# Mutating a nanobody against a divalent cation tolerance protein

The target is a bacterial divalent cation tolerance protein. Its site spans helices, strands and loops, mixing acidic side chains with aromatic and aliphatic patches.

Target: MQPIMVTTSCANLETAQEIATHLLNRRLVACAQVSGPVTSSYWWQGAITSEAEYLVVMKSVRSLFAQIVEQLTAIHPYEVPEIVATDIVRINDGYRDWLLAELHQG

Starting nanobody: QVQLVETGGGLVQAGGSLRLSCAASGNASRITRMGWYRQAPGKQRELVAAINSKGKAAYADSVQGRFTISRDNAKNAVYLQMNSLTPEDTAVYFCNAYLGGPPRGRDSNEYWGQGTQVTVSS

A model of the two together, with the target as the first chain:
């Protein structure tokens, strides 16, 4: 079981909380942390655009990532949402054991 | 501006079915995600089901297997088939839609209907 950290971003706090609640209730993530606002800057129509966003940072396992993508693709208001995973290369034993115990084994 | 109109609510006995419809009118050219939310008395509004422009759907755990969301992109309409209803499903149901804009939704292009009452009697 490889722990991963999954990140997505959205336009407002209510949406971030809805995403977190949805994935937690399905046991696809063990933990969800909502932070923000952050300033996101990116190219749009030939210019750099900046806007406020909220980050949702979640802990899960690699085997659940495809299901997380399926759920987020359906509920996320953006047409092309950011859904990015990174491997957790070190984790303390107690937290790992808790994380694995809370997740769906499907 | 976009207007969302829900229809199909009403009173139904437990175990019964209802089909909700929501049509978008006005300048609805780039609707992305559509969805249904509900709010029971004394509770916060919750997501029931969502469907993206490509037809991928997701459901709240409490309705999975009983409710089906679908959409007709040509009509800018979304539907919620609700089967095996229980009194816990009693709520005002709201249609929700997002319109396309900057990739990150810079302009809050989120629209809500006025809601339709669903009452499930035991």
């Amino acid at each position: 079981m490889q722990p991963i950290m999954v990140t997505t971003s959205c336009a407002n706090l209510e949406t971030a909380q809805e995403i977190a609640t949805h994935l937690l209730n399905r046991r696809l993530v063990a933990c969800a942390q909502v932070s923000g606002p952050v300033t996101s800057s990116y190219w749009w129509q030939g210019a750099i655009t900046s806007e406020a966003e909220y980050l949702v940072v979640m802990k899960s396992v690699r085997s659940l990532f495809a299901q997380i993508v399926e759920q987020l693709t359906a509920i996320h208001p953006y047409e092309v949402p950011e859904i990015v995973a990174t491997d957790i290369v070190r984790i303390n034993d107690g937290y790992r054991d808790w994380l694995l115990a809370e997740l769906h084994q499907g | 501006q976009v207007q969302l109109v829900e229809t199909g609510g009403g009173l139904v006995q437990a175990g019964g079915s209802l089909r909700l419809s929501c049509a978008a009118s006005g300048n609805a050219s780039r609707i992305t995600r559509m969805g249904w939310y509900r709010q029971a008395p004394g509770k916060q509004r919750e997501l029931v089901a969502a469907i993206n422009s490509k037809g991928k759907a997701a459901y709240a755990d409490s309705v999975q297997g009983r409710f089906t969301i679908s959409r007709d992109n040509a009509k800018n309409a979304v539907y919620l088939q609700m089967n095996s209803l229980t009194p816990e499903d009693t709520a005002v149901y709201f249609c929700n839609a997002y319109l396309g804009g900057p990739p990150r939704g810079r302009d809050s292009n989120e629209y809500w209907g006025q809601g339709t009452q669903v009452t499930v009697s035991s």

Every structure and outcome here is computed, with effects judged by comparing predicted interfaces rather than by measurement. Numbering is sequential along each chain. Mutations are always made in the binder, on the baseline, the best design so far.

## R to L at position 33, I to V at 51, Y to N at 59, R to Y at 104

Q: My colleague expects weaker binding. Is that so?

A: Yes, predicted binding is far weaker. The original arginines grip target I75 and E53, among others. The mutant has no reliable pose, obscuring the cause.

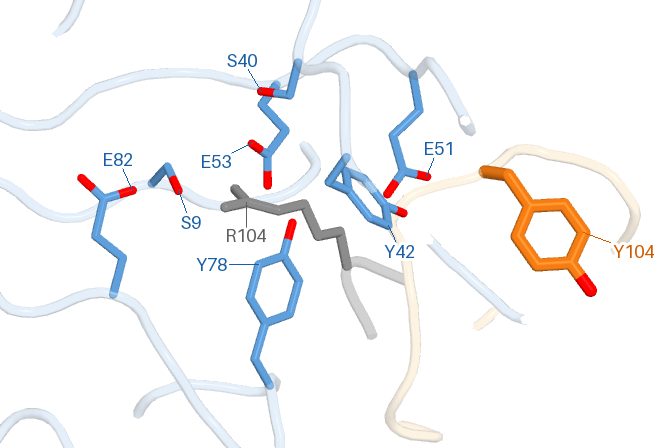
R (gray) to Y (orange) at position 104, near target E53 and Y78 (blue). Dashes in these pictures mark polar contacts in a single prediction; the description keeps to bonds found in a majority of the models.

## T to D at position 32, I to V at 51, S to T at 53, Y to W at 98

Q: True or false: this mutant binds less well.

A: True, far less well in prediction, with no dependable pose. Binder T32 and S53 originally contact target E79, which aspartate might repel.

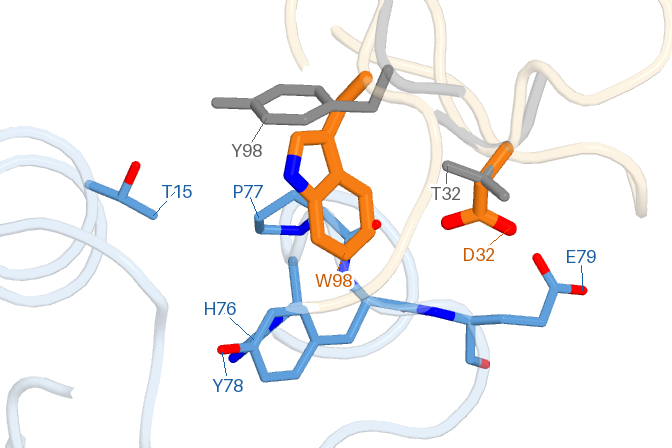
Mutations at 32 and 98, near target P77 and E79.

## A to I at position 28, R to G at 104, G to P at 105

Q: Is binding better, or not?

A: Not; it is predicted to be worse. Binder R104's salt bridge to target E53 disappears, while the new proline nestles against target A11, Y42 and Y78. This trade doesn't clearly explain the decline.

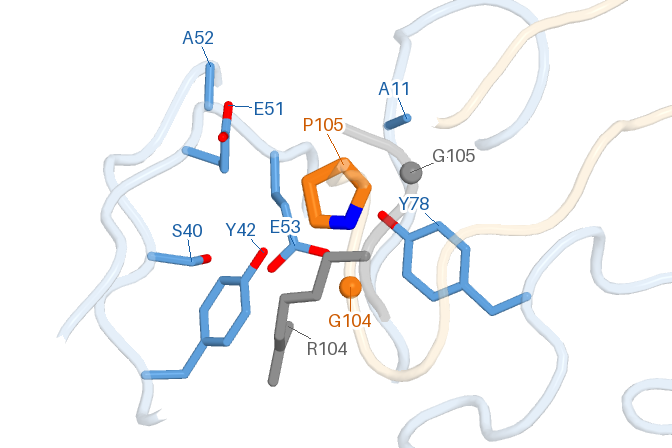
Mutations at 104 and 105, near target Y42 and E53.

## A to I at position 50, N to Q at 52, P to M at 102

Q: What's the verdict?

A: Unfavourable; predicted binding plunges, and placement is uncertain. Binder A50 originally rests on target I75, and binder N52 hydrogen-bonds to target T73's backbone. Larger residues may crowd this helix.

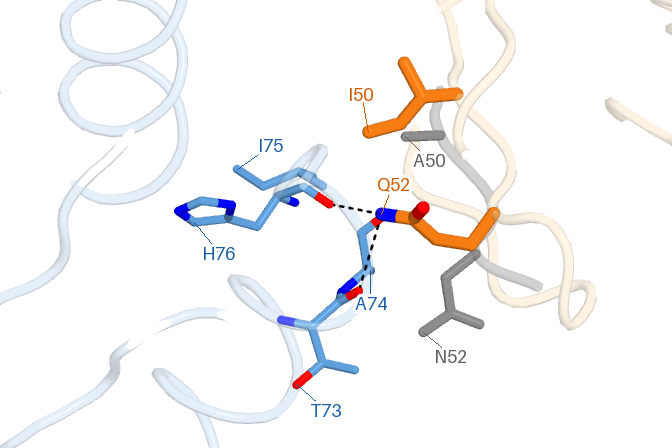
Mutations at 50 and 52, near target T73 and I75.

## A to H at position 58, G to L at 101, P to M at 102, R to E at 106

Q: Is this a weaker binder?

A: Yes, far weaker as modelled, without a trustworthy pose. Binder R106 lies against target E51, so glutamate there could bring like charges together.

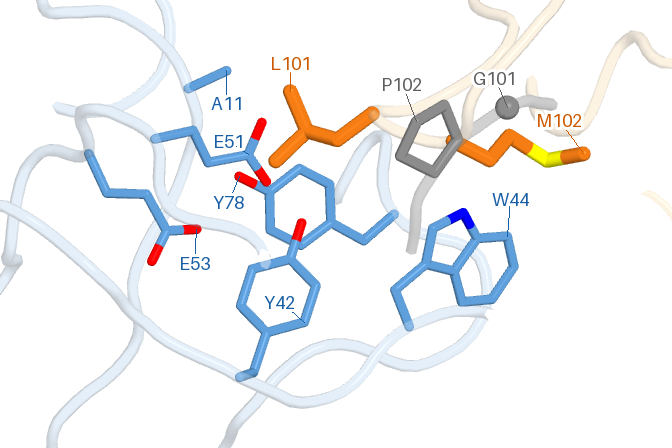
Mutations at 101 and 102, near target W44.

## T to N at position 32, R to L at 33, P to H at 103, G to P at 105

Q: A basic question: what happens to affinity?

A: Predicted affinity drops sharply, and no clear pose emerges. Leucine cannot reproduce binder R33's hydrogen bond to target I75's backbone, which may contribute.

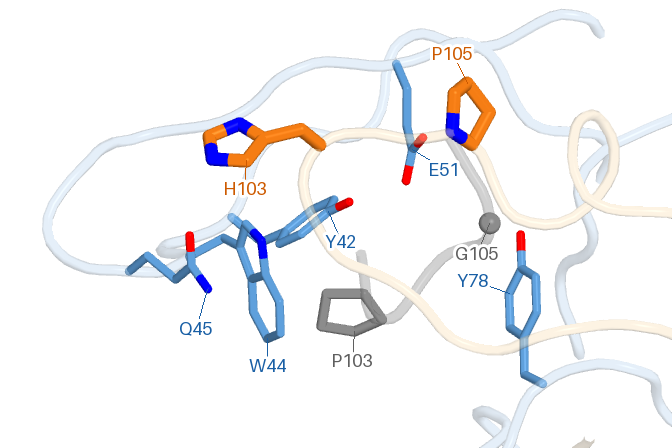
Mutations at 103 and 105, near target Y42 and W44.

## P to L at position 102, P to H at 103, R to G at 104

Q: Is my colleague right to expect poorer binding?

A: No, predicted binding is stronger, making this the baseline. Leucine keeps contact with target W44 and reaches target E79 and V80. The arginine's salt bridge goes, but binder G101 and G105 gain backbone hydrogen bonds, perhaps because a more flexible CDR3 loop settles closer.

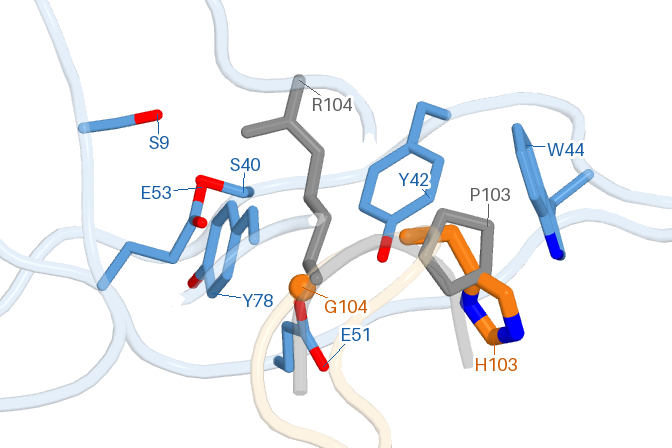
Mutations at 103 and 104, near target Y42 and E53.

## K to Y at position 56, Y to S at 59, G to R at 101, G to W at 105

Q: True or false: binding suffers.

A: False; predicted binding is comparable, and the baseline stays. New aromatic packing against target T73, A74, A11 and Y78 may offset the glycines' lost hydrogen bonds.

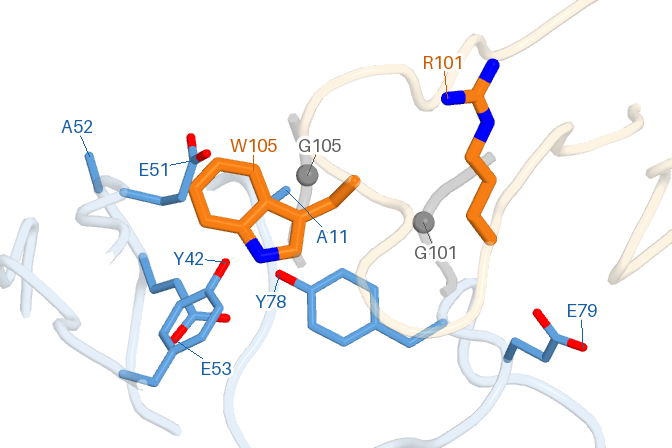
Mutations at 101 and 105, near target Y78 and E79.

## R to N at position 30, T to N at 32, K to T at 56, G to P at 105

Q: Better binding, or not?

A: Better, the prediction says, and all four carry forward. Proline sits against target A11, E51 and E53, and threonine against target A74. This packing may outweigh the hydrogen bonds lost.

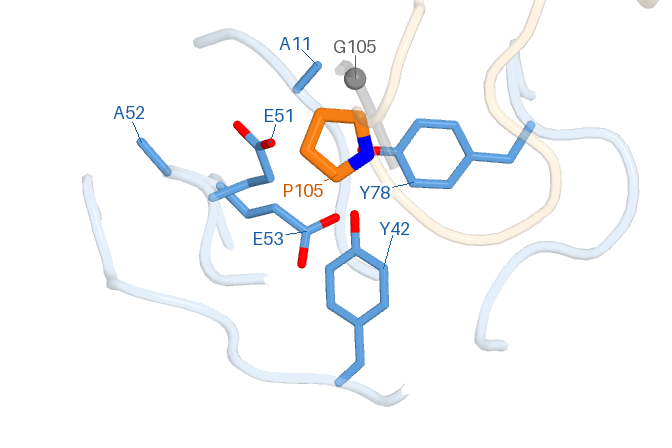
G to P at position 105, near target A11 and E51.

## A to V at position 28, D to G at 107, S to L at 108, N to K at 109

Q: What verdict does this mutant earn?

A: Favourable; predicted binding rises, and it becomes the baseline. Leucine covers target P77 and Y78, where serine only grazed the tyrosine. The added net positive charge may also suit this acidic site.

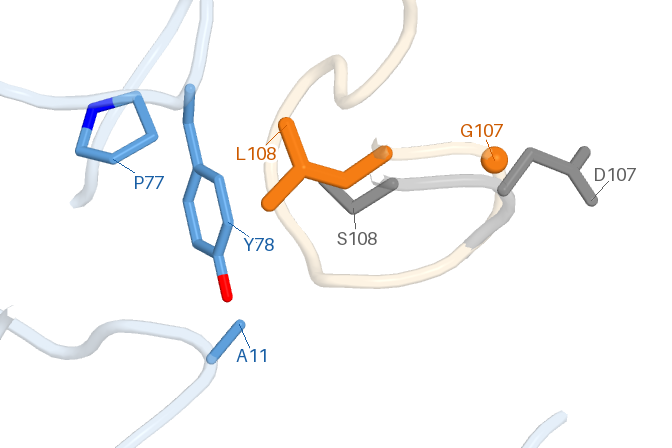
Mutations at 107 and 108, near target P77 and Y78.

## R to E at position 33, Y to F at 98, R to Y at 106

Q: Do these mutations weaken binding?

A: Yes, greatly in prediction, leaving no reliable pose. The baseline's arginines form salt bridges with target E18 and E51, which neither replacement can make.

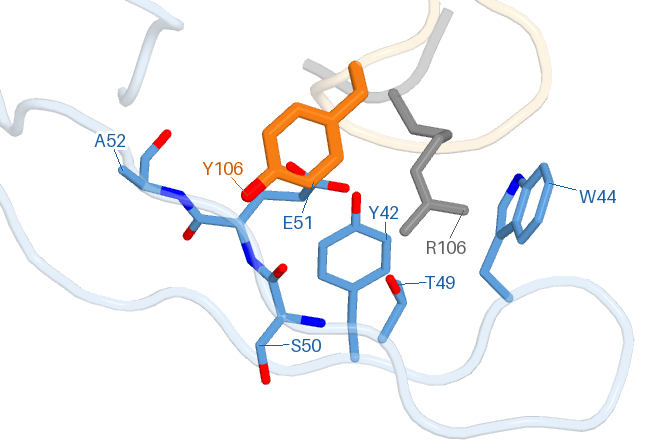
R to Y at position 106, near target W44 and E51.

## T to V at position 56, Y to N at 98, L to G at 102, P to V at 105

Q: Forgive a simple question: how does affinity respond?

A: Computed affinity falls. Glycine keeps the backbone hydrogen bonds to target E79 and V80 but loses leucine's packing, a plausible contributor.

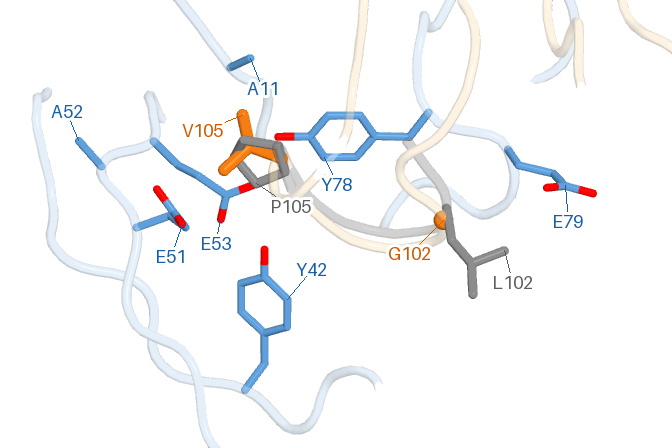
Mutations at 102 and 105, near target Y78 and E79.

## I to F at position 51, L to E at 102, L to K at 108

Q: My colleague suspects poorer binding. Do you agree?

A: Yes, predicted binding is far poorer, and the pose changes. Lysine pairs with target E51 and E53, but position 102 leaves target E79 and V80, possibly through charge repulsion.

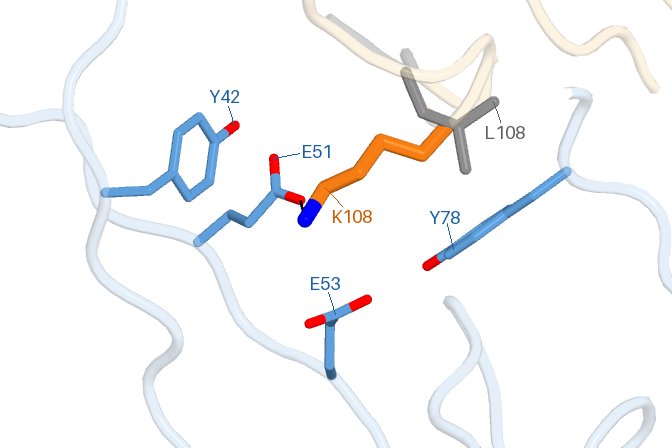
L to K at position 108, near target E51 and E53.

## R to L at position 33, K to R at 54, L to H at 102, G to S at 104

Q: True or false: this mutant falls short of the baseline.

A: True, modelled binding is weaker. Histidine preserves position 102's contacts, so suspicion falls more on binder R33's lost bonds to target E18 and I75.

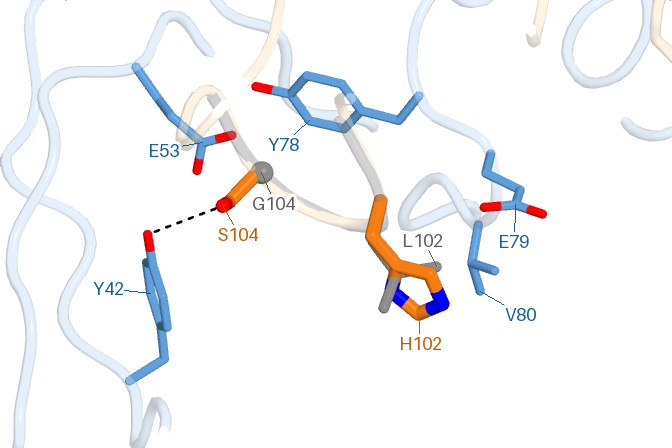
Mutations at 102 and 104, near target Y42 and V80.

## N to Y at position 32, A to T at 58, Y to T at 59, R to M at 106

Q: Does binding improve, or not?

A: It is predicted to be far worse, with placement unresolved. Methionine cannot form a salt bridge with target E51, and tyrosine may not fit where asparagine hydrogen-bonds to the target's P77 and Y78 backbone.

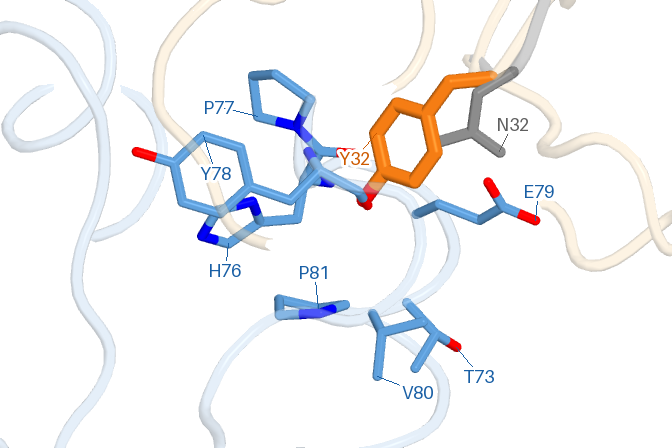
N to Y at position 32, near target P77 and Y78.

## I to L at position 51, Y to N at 59, G to I at 104, R to V at 106

Q: What's your verdict here?

A: Unfavourable; predicted binding falls steeply. Valine forfeits the bonds to target T49 and E51, and binder R33 loses its bridge to target E18, suggesting disruption across the interface.

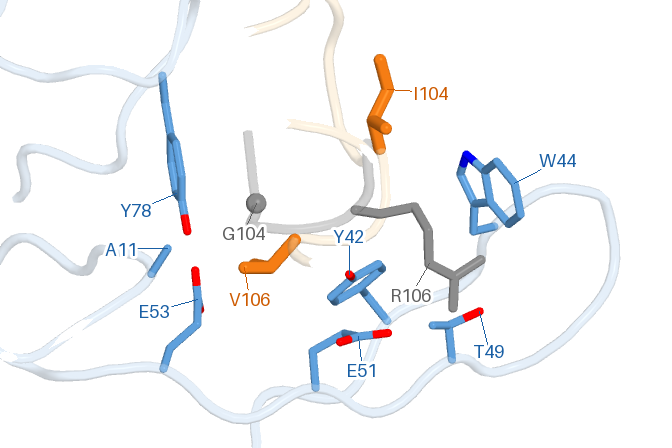
Mutations at 104 and 106, near target Y42 and E51.

## What this target wants

The best design is the tenth mutant, which inherits the seventh's and ninth's mutations and is predicted to bind far better than the start.

Final nanobody: QVQLVETGGGLVQAGGSLRLSCAASGNVSNINRMGWYRQAPGKQRELVAAINSKGTAAYADSVQGRFTISRDNAKNAVYLQMNSLTPEDTAVYFCNAYLGGLHGPRGLKEYWGQGTQVTVSS

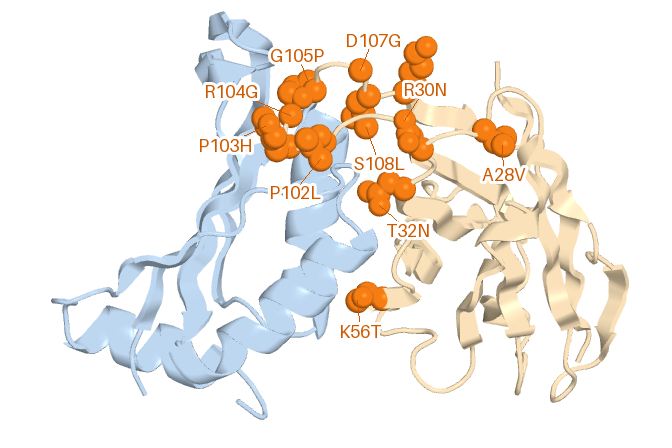
The final complex, with the target pale blue, the binder pale orange and mutated side chains as orange spheres.

Because mutations come in groups, individual roles are inferred. The predictions favor arginines at binder positions 33 and 106, paired with target E18 and E51. They favor nonpolar packing from CDR3: leucine at 102 against target E79 and V80, proline at 105 against target A11 and Y78, and leucine at 108 against target P77 and Y78. Compact binder residues complete the fit, with A50 against target I75 and N32, N52 and G101 bonding to the target's backbone.

They disfavor mutants that replace either arginine, put acids beside the target's glutamates, strip the side chain from 102, or add bulk at 50 and 52.